# Designing a nanobody against a phage head-tail adapter protein

The target is a phage head-tail adapter protein from Bacillales.

Target sequence: MMWRSVVGLIPVTIEKNEYKENVPVDGTPREVMCDVKSVGAREFYQAAAVGMKPEIIIAVRKVEYQDEPKLRYEGTVYHVVRTYSKNGEVLELTCSRFPMGG

Starting nanobody, numbered sequentially along the chain: QWQLVESGGGLVQAGGSLRLSCTASGRISDDYGMGWYRQTAGNEREWVAYISSRGTTQYADSVKGRFTISRDNAKNTVYLQMNSLKPEDTAVYYCAALSGVNFLFYRESVYESWGQGTPVTVSS

Here is the predicted structure of the unmutated complex.
């Protein structure tokens, strides 16, 4: 891993709107170092089975990820749809521009 | 095939405590987030709490500070510790399983498996 790119991890909390409906609220992005990978065939087919269209995989240090469901990379906001722990140090985030079930 | 079974419901006086358990027939591994919902008669299910596959928690405002969700993957079990119970907490409580990551974890539609429910009654 070269850790040559930067990603903004976006925390999300749930709040009530004026109609007492739950809505997601984005928090302040937190920048961490990352690597960017192509979506492999296995990841693509696994995501397609649940109706998602994965576009990129972002690898981060496991200790720096706090279950943020969204991230910003090079100006584009992505939804994390799956995580994969490759080893005890690295976590791969499978990302799509479209949320699941939303 | 996931099967979820809730237990621990019952009758309790206001101000009391109760702990709900949700045990899965399959392995609740690192791939699943888990949620608790509740429902009163004639109403839609209300999201109560969520715990991610990695242990991060979120709570509905109505229960924040009083309820705690936790998980024990070795026992395939998720818990809901309910303290300072109010009559308004009276409902049937359901647990549910969510594959992967979804920021819409407060919506019923994203969950793939549901338990049968355990009733909780809080008397005044």
């Amino acid at each position: 891993m070269m850790w040559r790119s930067v990603v903004g991890l976006i925390p999300v909390t749930i709040e009530k709107n004026e109609y007492k409906e739950n809505v997601p609220v984005d928090g302040t992005p937190r920048e961490v170092m990352c690597d960017v990978k192509s979506v492999g065939a296995r990841e693509f087919y696994q995501a397609a089975a649940v109706g998602m269209k994965p576009e990129i995989i972002i690898a981060v240090r496991k200790v720096e990820y706090q279950d943020e469901p969204k991230l910003r990379y090079e100006g584009t906001v992505y939804h994390v749809v799956r995580t994969y722990s490759k080893n005890g140090e690295v976590l791969e985030l499978t990302c799509s521009r479209f949320p699941m079930g939303g | 095939q996931w099967q979820l079974v809730e237990s621990g419901g019952g009758l309790v006086q206001a101000g009391g405590s109760l702990r709900l358990s949700c045990t899965a027939s399959g392995r609740i591994s690192d791939d699943y987030g888990m949620g608790w919902y509740r429902q009163t008669a004639g109403n839609e299910r209300e999201w109560v709490a969520y715990i991610s596959s990695r242990g991060t928690t979120q709570y509905a405002d109505s229960v924040k500070g009083r309820f705690t969700i936790s998980r024990d993957n070795a026992k395939n079990t998720v818990y809901l510790q309910m303290n300072s119970l109010k009559p308004e907490d009276t409902a049937v409580y359901y647990c549910a399983a969510l594959s992967g990551v979804n920021f819409l974890f407060y919506r019923e539609s994203v969950y793939e498996s549901w338990g049968q429910g355990t009733p909780v009654t809080v008397s005044s």

All structures and binding outcomes described here are computed predictions, not laboratory measurements.

## The CDR3 and CDR2 loops

The first mutant, F103A with L104Y in CDR3, is predicted to bind better than the starting design. Binder Phe103 lies against target Pro24, Pro69, Lys70, His79 and Pro99, while Leu104 hardly reaches the target. Afterwards, Ala103 meets target Val12, Pro69 and Lys70, and Tyr104 takes over Pro24 and Pro99. Aromatic rings stack well on prolines, so the ring may simply sit better at 104. This mutant becomes the parent, the design each new mutant is built on until a better one replaces it.

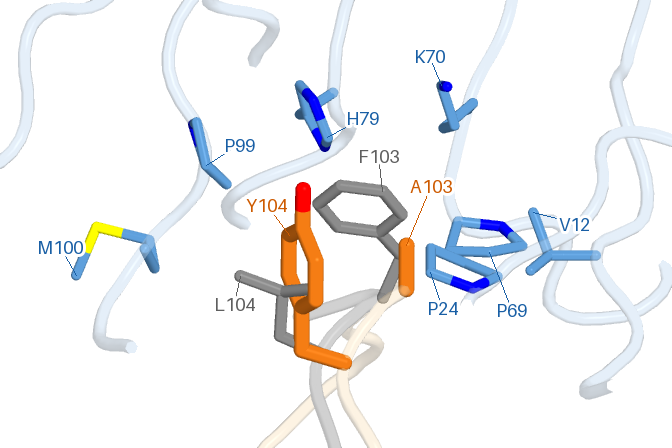
F103A and L104Y, old side chains gray and new ones orange, with target residues including Pro24, Pro69 and Pro99 in blue. In every panel, a dashed line is a polar contact in that particular model; a bond that most other predictions lack is treated as absent in the text.

Relative to the parent, Q58N with N102H seems to strongly disfavor the modelled complex. Binder Gln58 in CDR2 and Asn102 in CDR3 hydrogen-bond to the backbones of target Val12 and Met100, respectively. A shorter amide or a bulkier ring might miss these partners, but the mutant cannot be placed reliably.

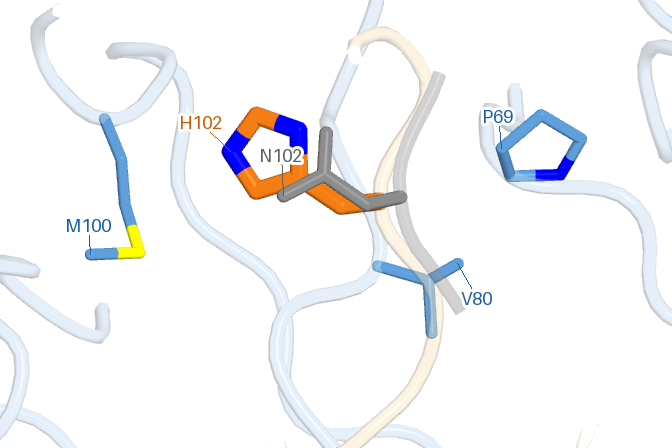
N102H near target Pro69, Val80 and Met100.

When R54I with N102M is set against the parent, its predicted binding is far inferior. Isoleucine cannot form the salt bridge from binder Arg54 to target Asp67, and methionine lacks the hydrogen-bonding amide of Asn102. Without a trustworthy structure, either loss could be responsible.

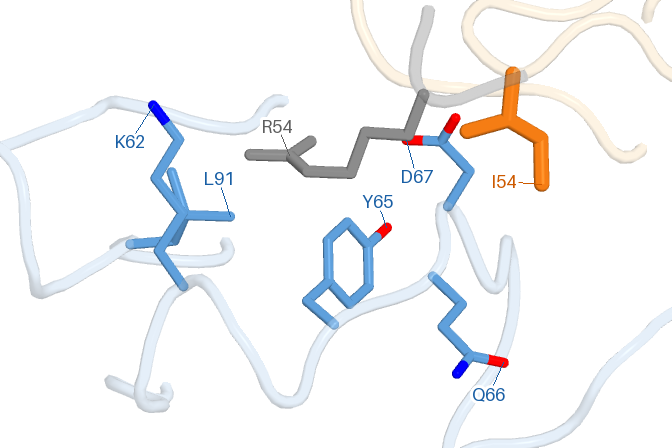
R54I near target Tyr65, Asp67 and Leu91.

V101L gives weaker computed binding than the parent. Binder Val101 nestles among target Asp67, Pro69 and Val80. Leucine is also hydrophobic but reaches further, so the space may be too tight, although the mutant's placement is uncertain.

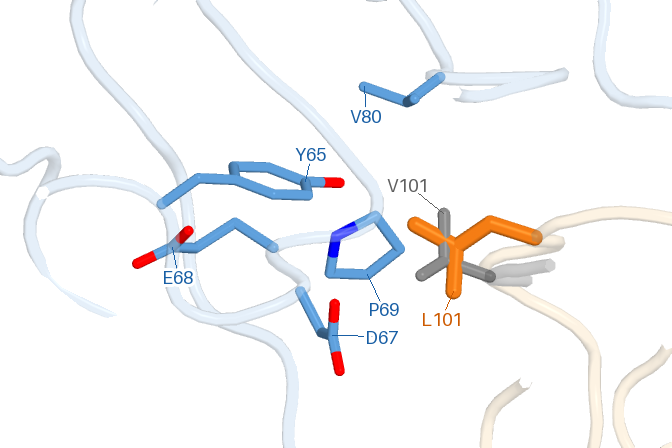
V101L near target Asp67, Pro69 and Val80.

The predicted effect of S53A, in CDR2, is an improvement. Binder Ser53 makes both a side-chain and a backbone hydrogen bond with target Asp67, and alanine keeps only the latter. The hydroxyl appears dispensable, though the contacts do not explain why removing it helps. Ala53 joins the parent.

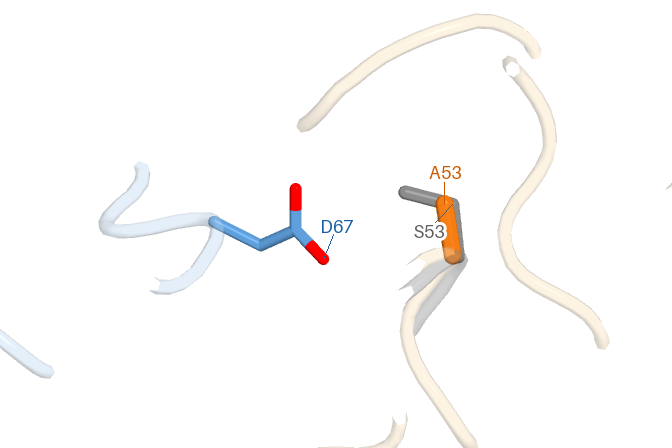
S53A beside target Asp67.

Compared with this new parent, R54N with Q58N ranks far lower for predicted binding. Both binder side chains shorten, removing the charge that pairs with target Asp67 and perhaps pulling the amide away from target Val12. No dependable complex emerges to separate these effects.

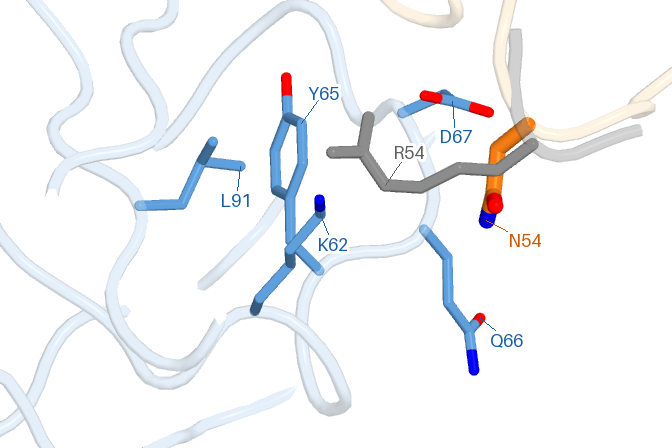
R54N near target Tyr65, Asp67 and Leu91.

## CDR3 around target Pro24 and Met100

With Y104I, F105L and S109R, the nanobody is expected to bind far worse. In the parent, Tyr104 covers target Pro24 and Pro99, Phe105 rests on target Ile14, and Ser109 has no lasting contact. Losing both rings is a plausible cause, but the mutant's position is too uncertain to tell.

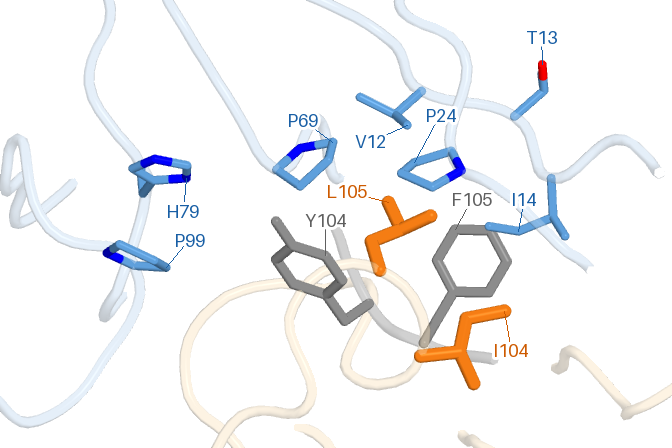
Y104I and F105L near target Ile14, Pro24 and Pro99.

Together, D31T, N102T and Y106F seem to favor the modelled complex relative to the parent. Binder Thr31, in CDR1, only grazes target Thr83. Thr102 keeps the hydrogen bond to the backbone of target Met100 and adds packing against that residue, as suits a side chain with both a hydroxyl and a methyl. Phe106 retains target Ile14, Asn22 and Pro24 and adds Val23.

Nearby, binder Val101 gains a backbone-to-backbone hydrogen bond with target Val81. No single change can take the credit, and all three pass into the parent.

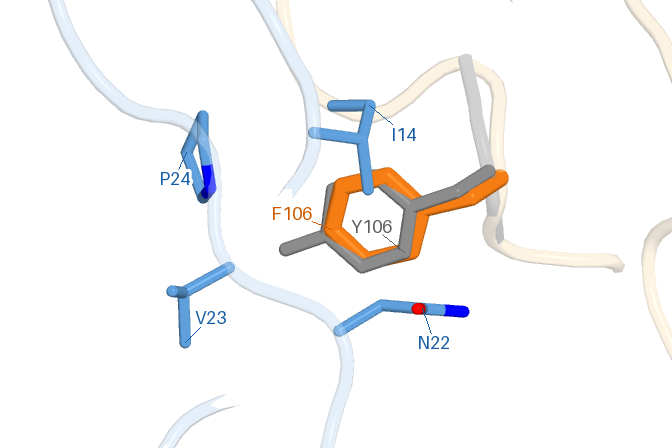
Y106F with target Ile14, Asn22, Val23 and Pro24.

Set against that parent, L98V is far inferior in predicted binding. Binder Leu98 merely brushes target Met100, and valine makes no stable contact. Yet Val101 loses its bond to target Val81, and Thr102 lets go of Met100, suggesting that leucine supports the shape of CDR3.

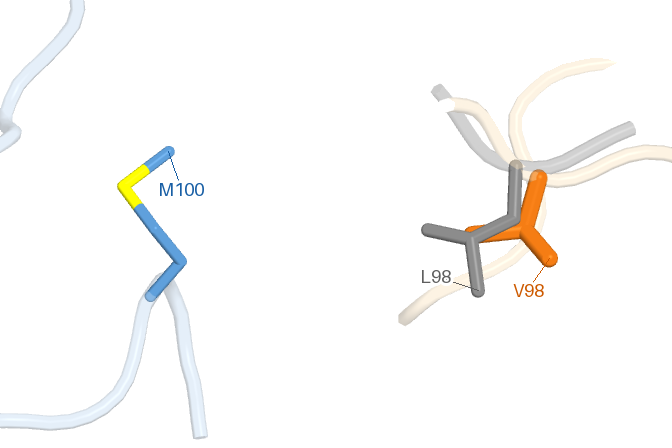
L98V beside target Met100.

S99Q with Y104Q comes out much weaker than the parent in the prediction. The hydrogen bond from binder Ser99 to target Arg82 disappears. Gln104 only skims target Pro24, whereas tyrosine's flat ring spreads across Pro24, Pro99, Gly101 and Gly102. The bonds to target Val81 and Met100 also go, so the disturbance probably extends along the loop.

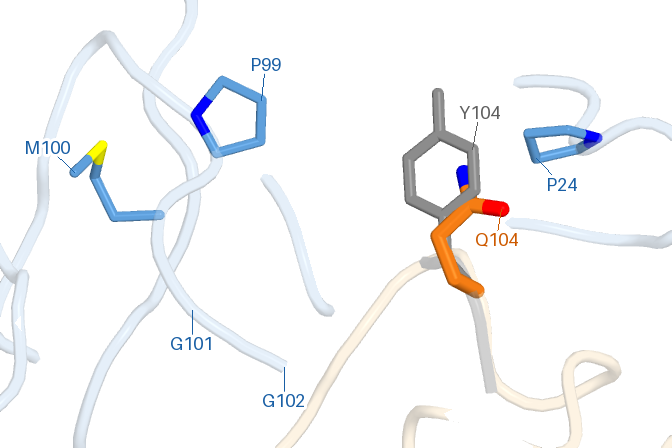
Y104Q near target Pro24, Pro99, Gly101 and Gly102.

## The Asp67 loop and the target's C-terminal end

Judged against the parent, R54M brings a reduction in predicted binding. Methionine still lies against target Tyr65 and Asp67, but lacks arginine's salt bridge and backbone hydrogen bond to Asp67 and its contact with Leu91. A new bond from binder Thr56 to Asp67 apparently cannot compensate, which suggests that the positive charge matters.

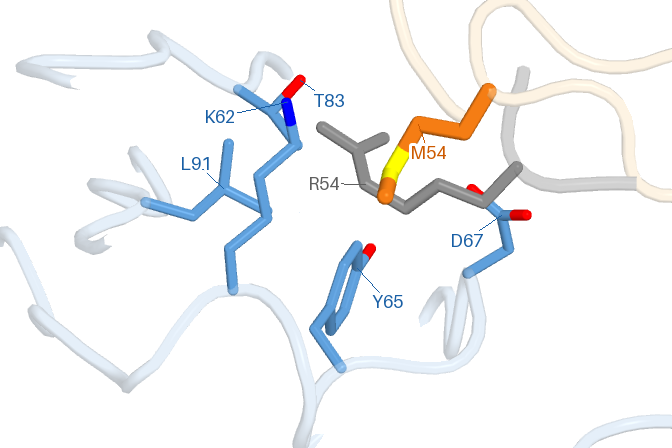
R54M near target Tyr65, Asp67 and Leu91.

The mutant T31D, Y104L and F106Y, which restores three starting residues, ranks far below the parent for computed binding. Binder position 31 remains marginal, Tyr106 gives up target Val23, and Leu104 trades broad packing for a glancing touch on target Met100. Position 104 loses the most contact, though its effect is not isolated.

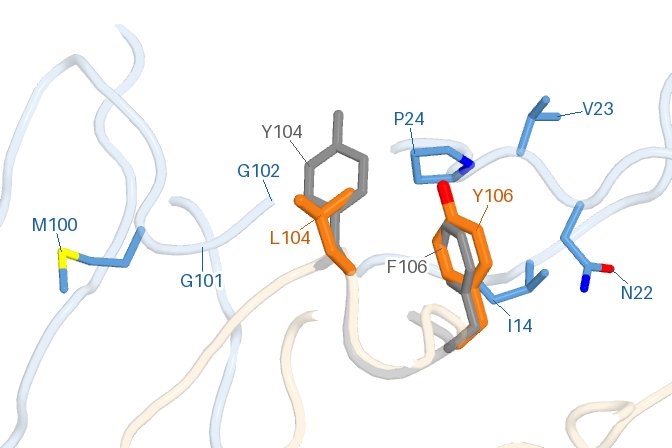
F106Y and Y104L near target Ile14, Val23, Pro24 and Met100.

The V110W mutant is predicted to bind far worse. Binder Val110 scarcely meets target Met100 and Gly101, whereas tryptophan settles against Met100. Meanwhile, the hydrogen bonds from binder Val101 and Thr102 vanish. The large ring may gain its own contact by displacing the rest of CDR3.

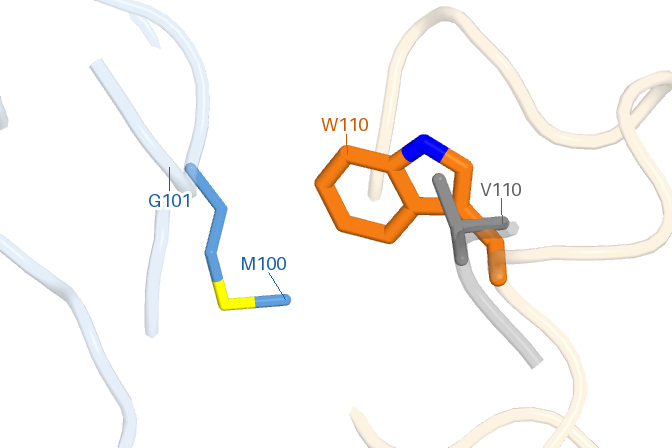
V110W beside target Met100 and Gly101.

Relative to the parent, T102S appears to disfavor the modelled complex. Serine keeps a hydroxyl, yet loses both the hydrogen bond and the packing with target Met100, and just brushes target Pro69. Threonine's methyl may help hold the hydroxyl in position.

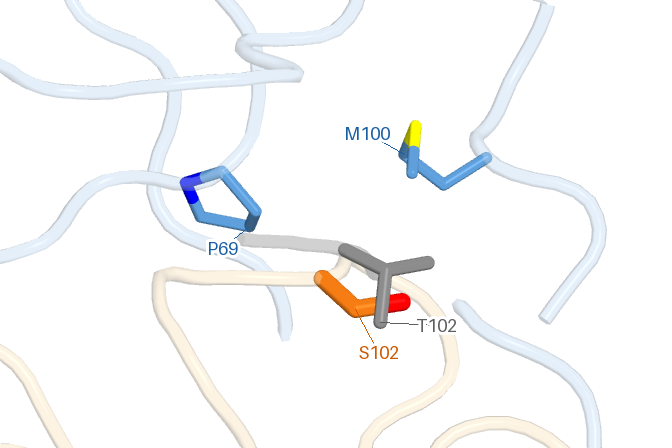
T102S with target Pro69 and Met100.

A103F with Y104L reverses the first mutant, and its predicted binding is far inferior to the parent's. Binder Phe103 reaches more of the target than alanine does, including Pro24, while Leu104 and Phe106 both lose Pro24. A ring at 103 may compete with its neighbors for the same surface.

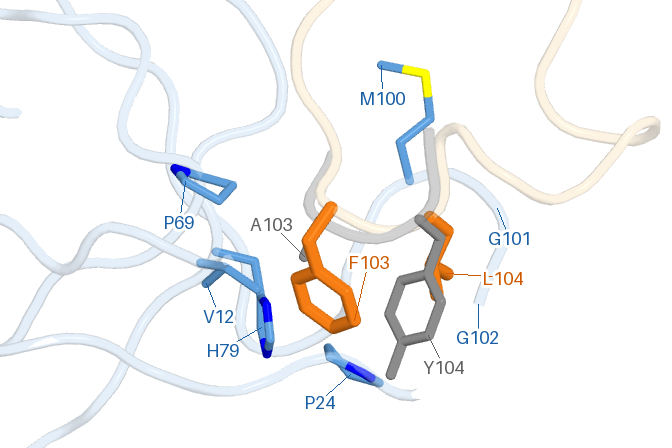
A103F and Y104L near target Val12, Pro24, Pro69 and His79.

## Small side chains facing target Asp67 and the Val80–Arg82 strand

S52R with G55L is computed to bind more weakly than the parent. Binder Arg52 touches target Asp67 without serine's hydrogen bond, and Leu55, like glycine, hardly meets it. Binder Arg54 also loses its salt bridge. Extra positive charge near an aspartate need not help, perhaps because the added bulk disrupts existing partners.

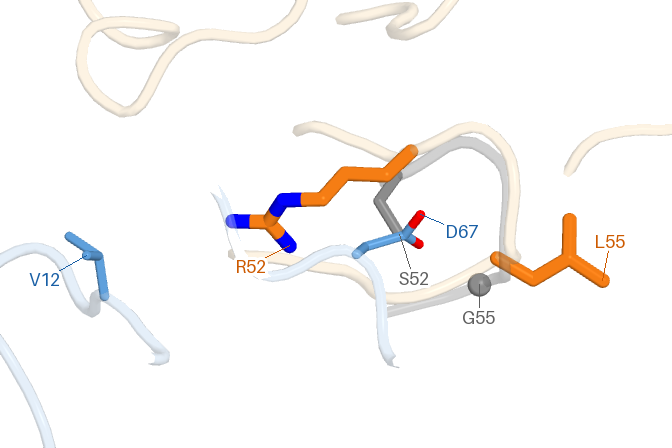
S52R and G55L near target Val12 and Asp67.

The expected effect of S99E is a reduction in binding. Glutamate could in principle pair with target Arg82, but it finds no steady contact, and serine's hydrogen bond to that residue is lost. Like glutamine earlier, it may be too long for this position.

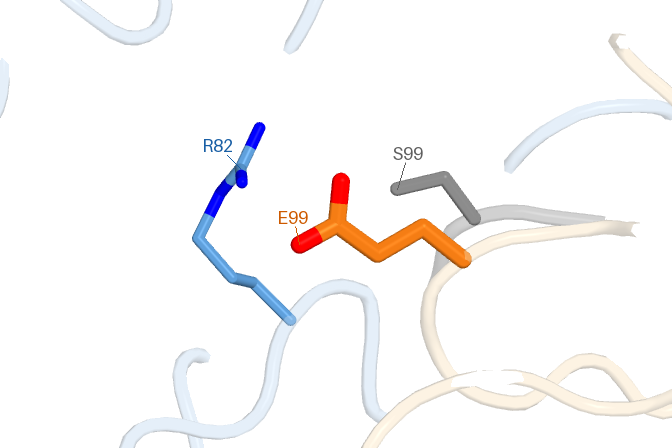
S99E beside target Arg82.

Against the parent, S52N ranks far lower for predicted binding. Asparagine, like arginine before it, touches target Asp67 without hydrogen-bonding to it. Binder Arg54 loses its backbone bond with Asp67, and Thr56 its bond to target Gln66. This spot seems to need serine's compact hydroxyl.

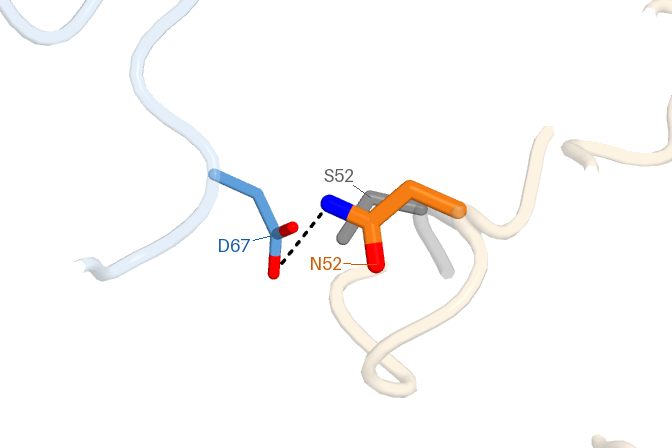
S52N beside target Asp67.

With T56R, V101N and F106Y, modelled binding is far worse. Binder Arg56 leans on target Gln66 instead of bonding to its backbone, and Tyr106 again loses target Val23. Asn101 forms hydrogen bonds with target Tyr65 and Glu68 but abandons Val80 and Val81. New polar contacts may be a poor trade for that strand pairing, though any of the changes could contribute.

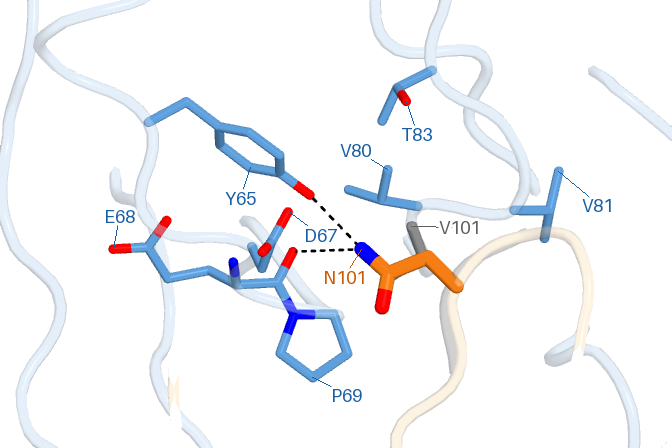
V101N near target Tyr65, Glu68, Pro69, Val80 and Val81.

## The whole interface

The best design carries D31T, S53A, N102T, F103A, L104Y and Y106F. It is predicted to bind far better than the starting nanobody, and its interface is modelled with confidence.

Final sequence: QWQLVESGGGLVQAGGSLRLSCTASGRISDTYGMGWYRQTAGNEREWVAYISARGTTQYADSVKGRFTISRDNAKNTVYLQMNSLKPEDTAVYYCAALSGVTAYFFRESVYESWGQGTPVTVSS

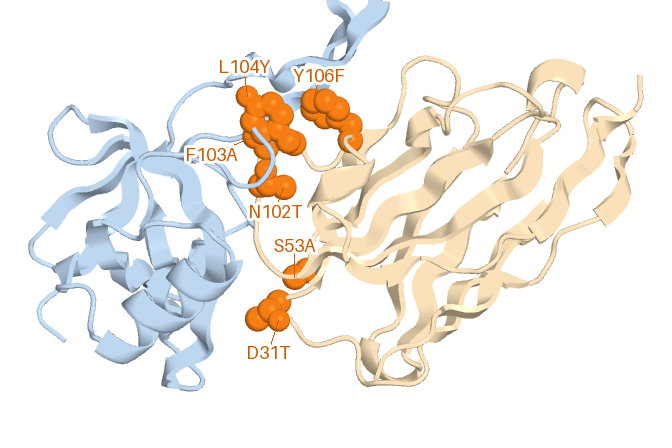
The final complex, with the target pale blue, the binder pale orange and side chains that differ from the start as orange spheres.

In CDR2, the predictions favor a polar network around target Asp67: a small hydroxyl at binder position 52, alanine at 53 and a positively charged arginine at 54. Binder Thr56 and Gln58 add hydrogen bonds to the target backbone.

In CDR3, they favor serine at 99 facing target Arg82, a compact valine at 101 along target Val80 and Val81, and threonine at 102 against target Met100. A small Ala103 followed by aromatic Tyr104, Phe105 and Phe106 suits the largely nonpolar surface around target Ile14, Pro24 and Pro99, although these positions are only tested in combination.

The predictions argue against longer side chains at binder positions 52, 99 and 101, removing the charge at 54, and moving the ring from 104 back to 103. They also favor keeping binder Leu98 and Val110, which have little contact of their own but appear to let CDR3 hold its hydrogen bonds to the target backbone.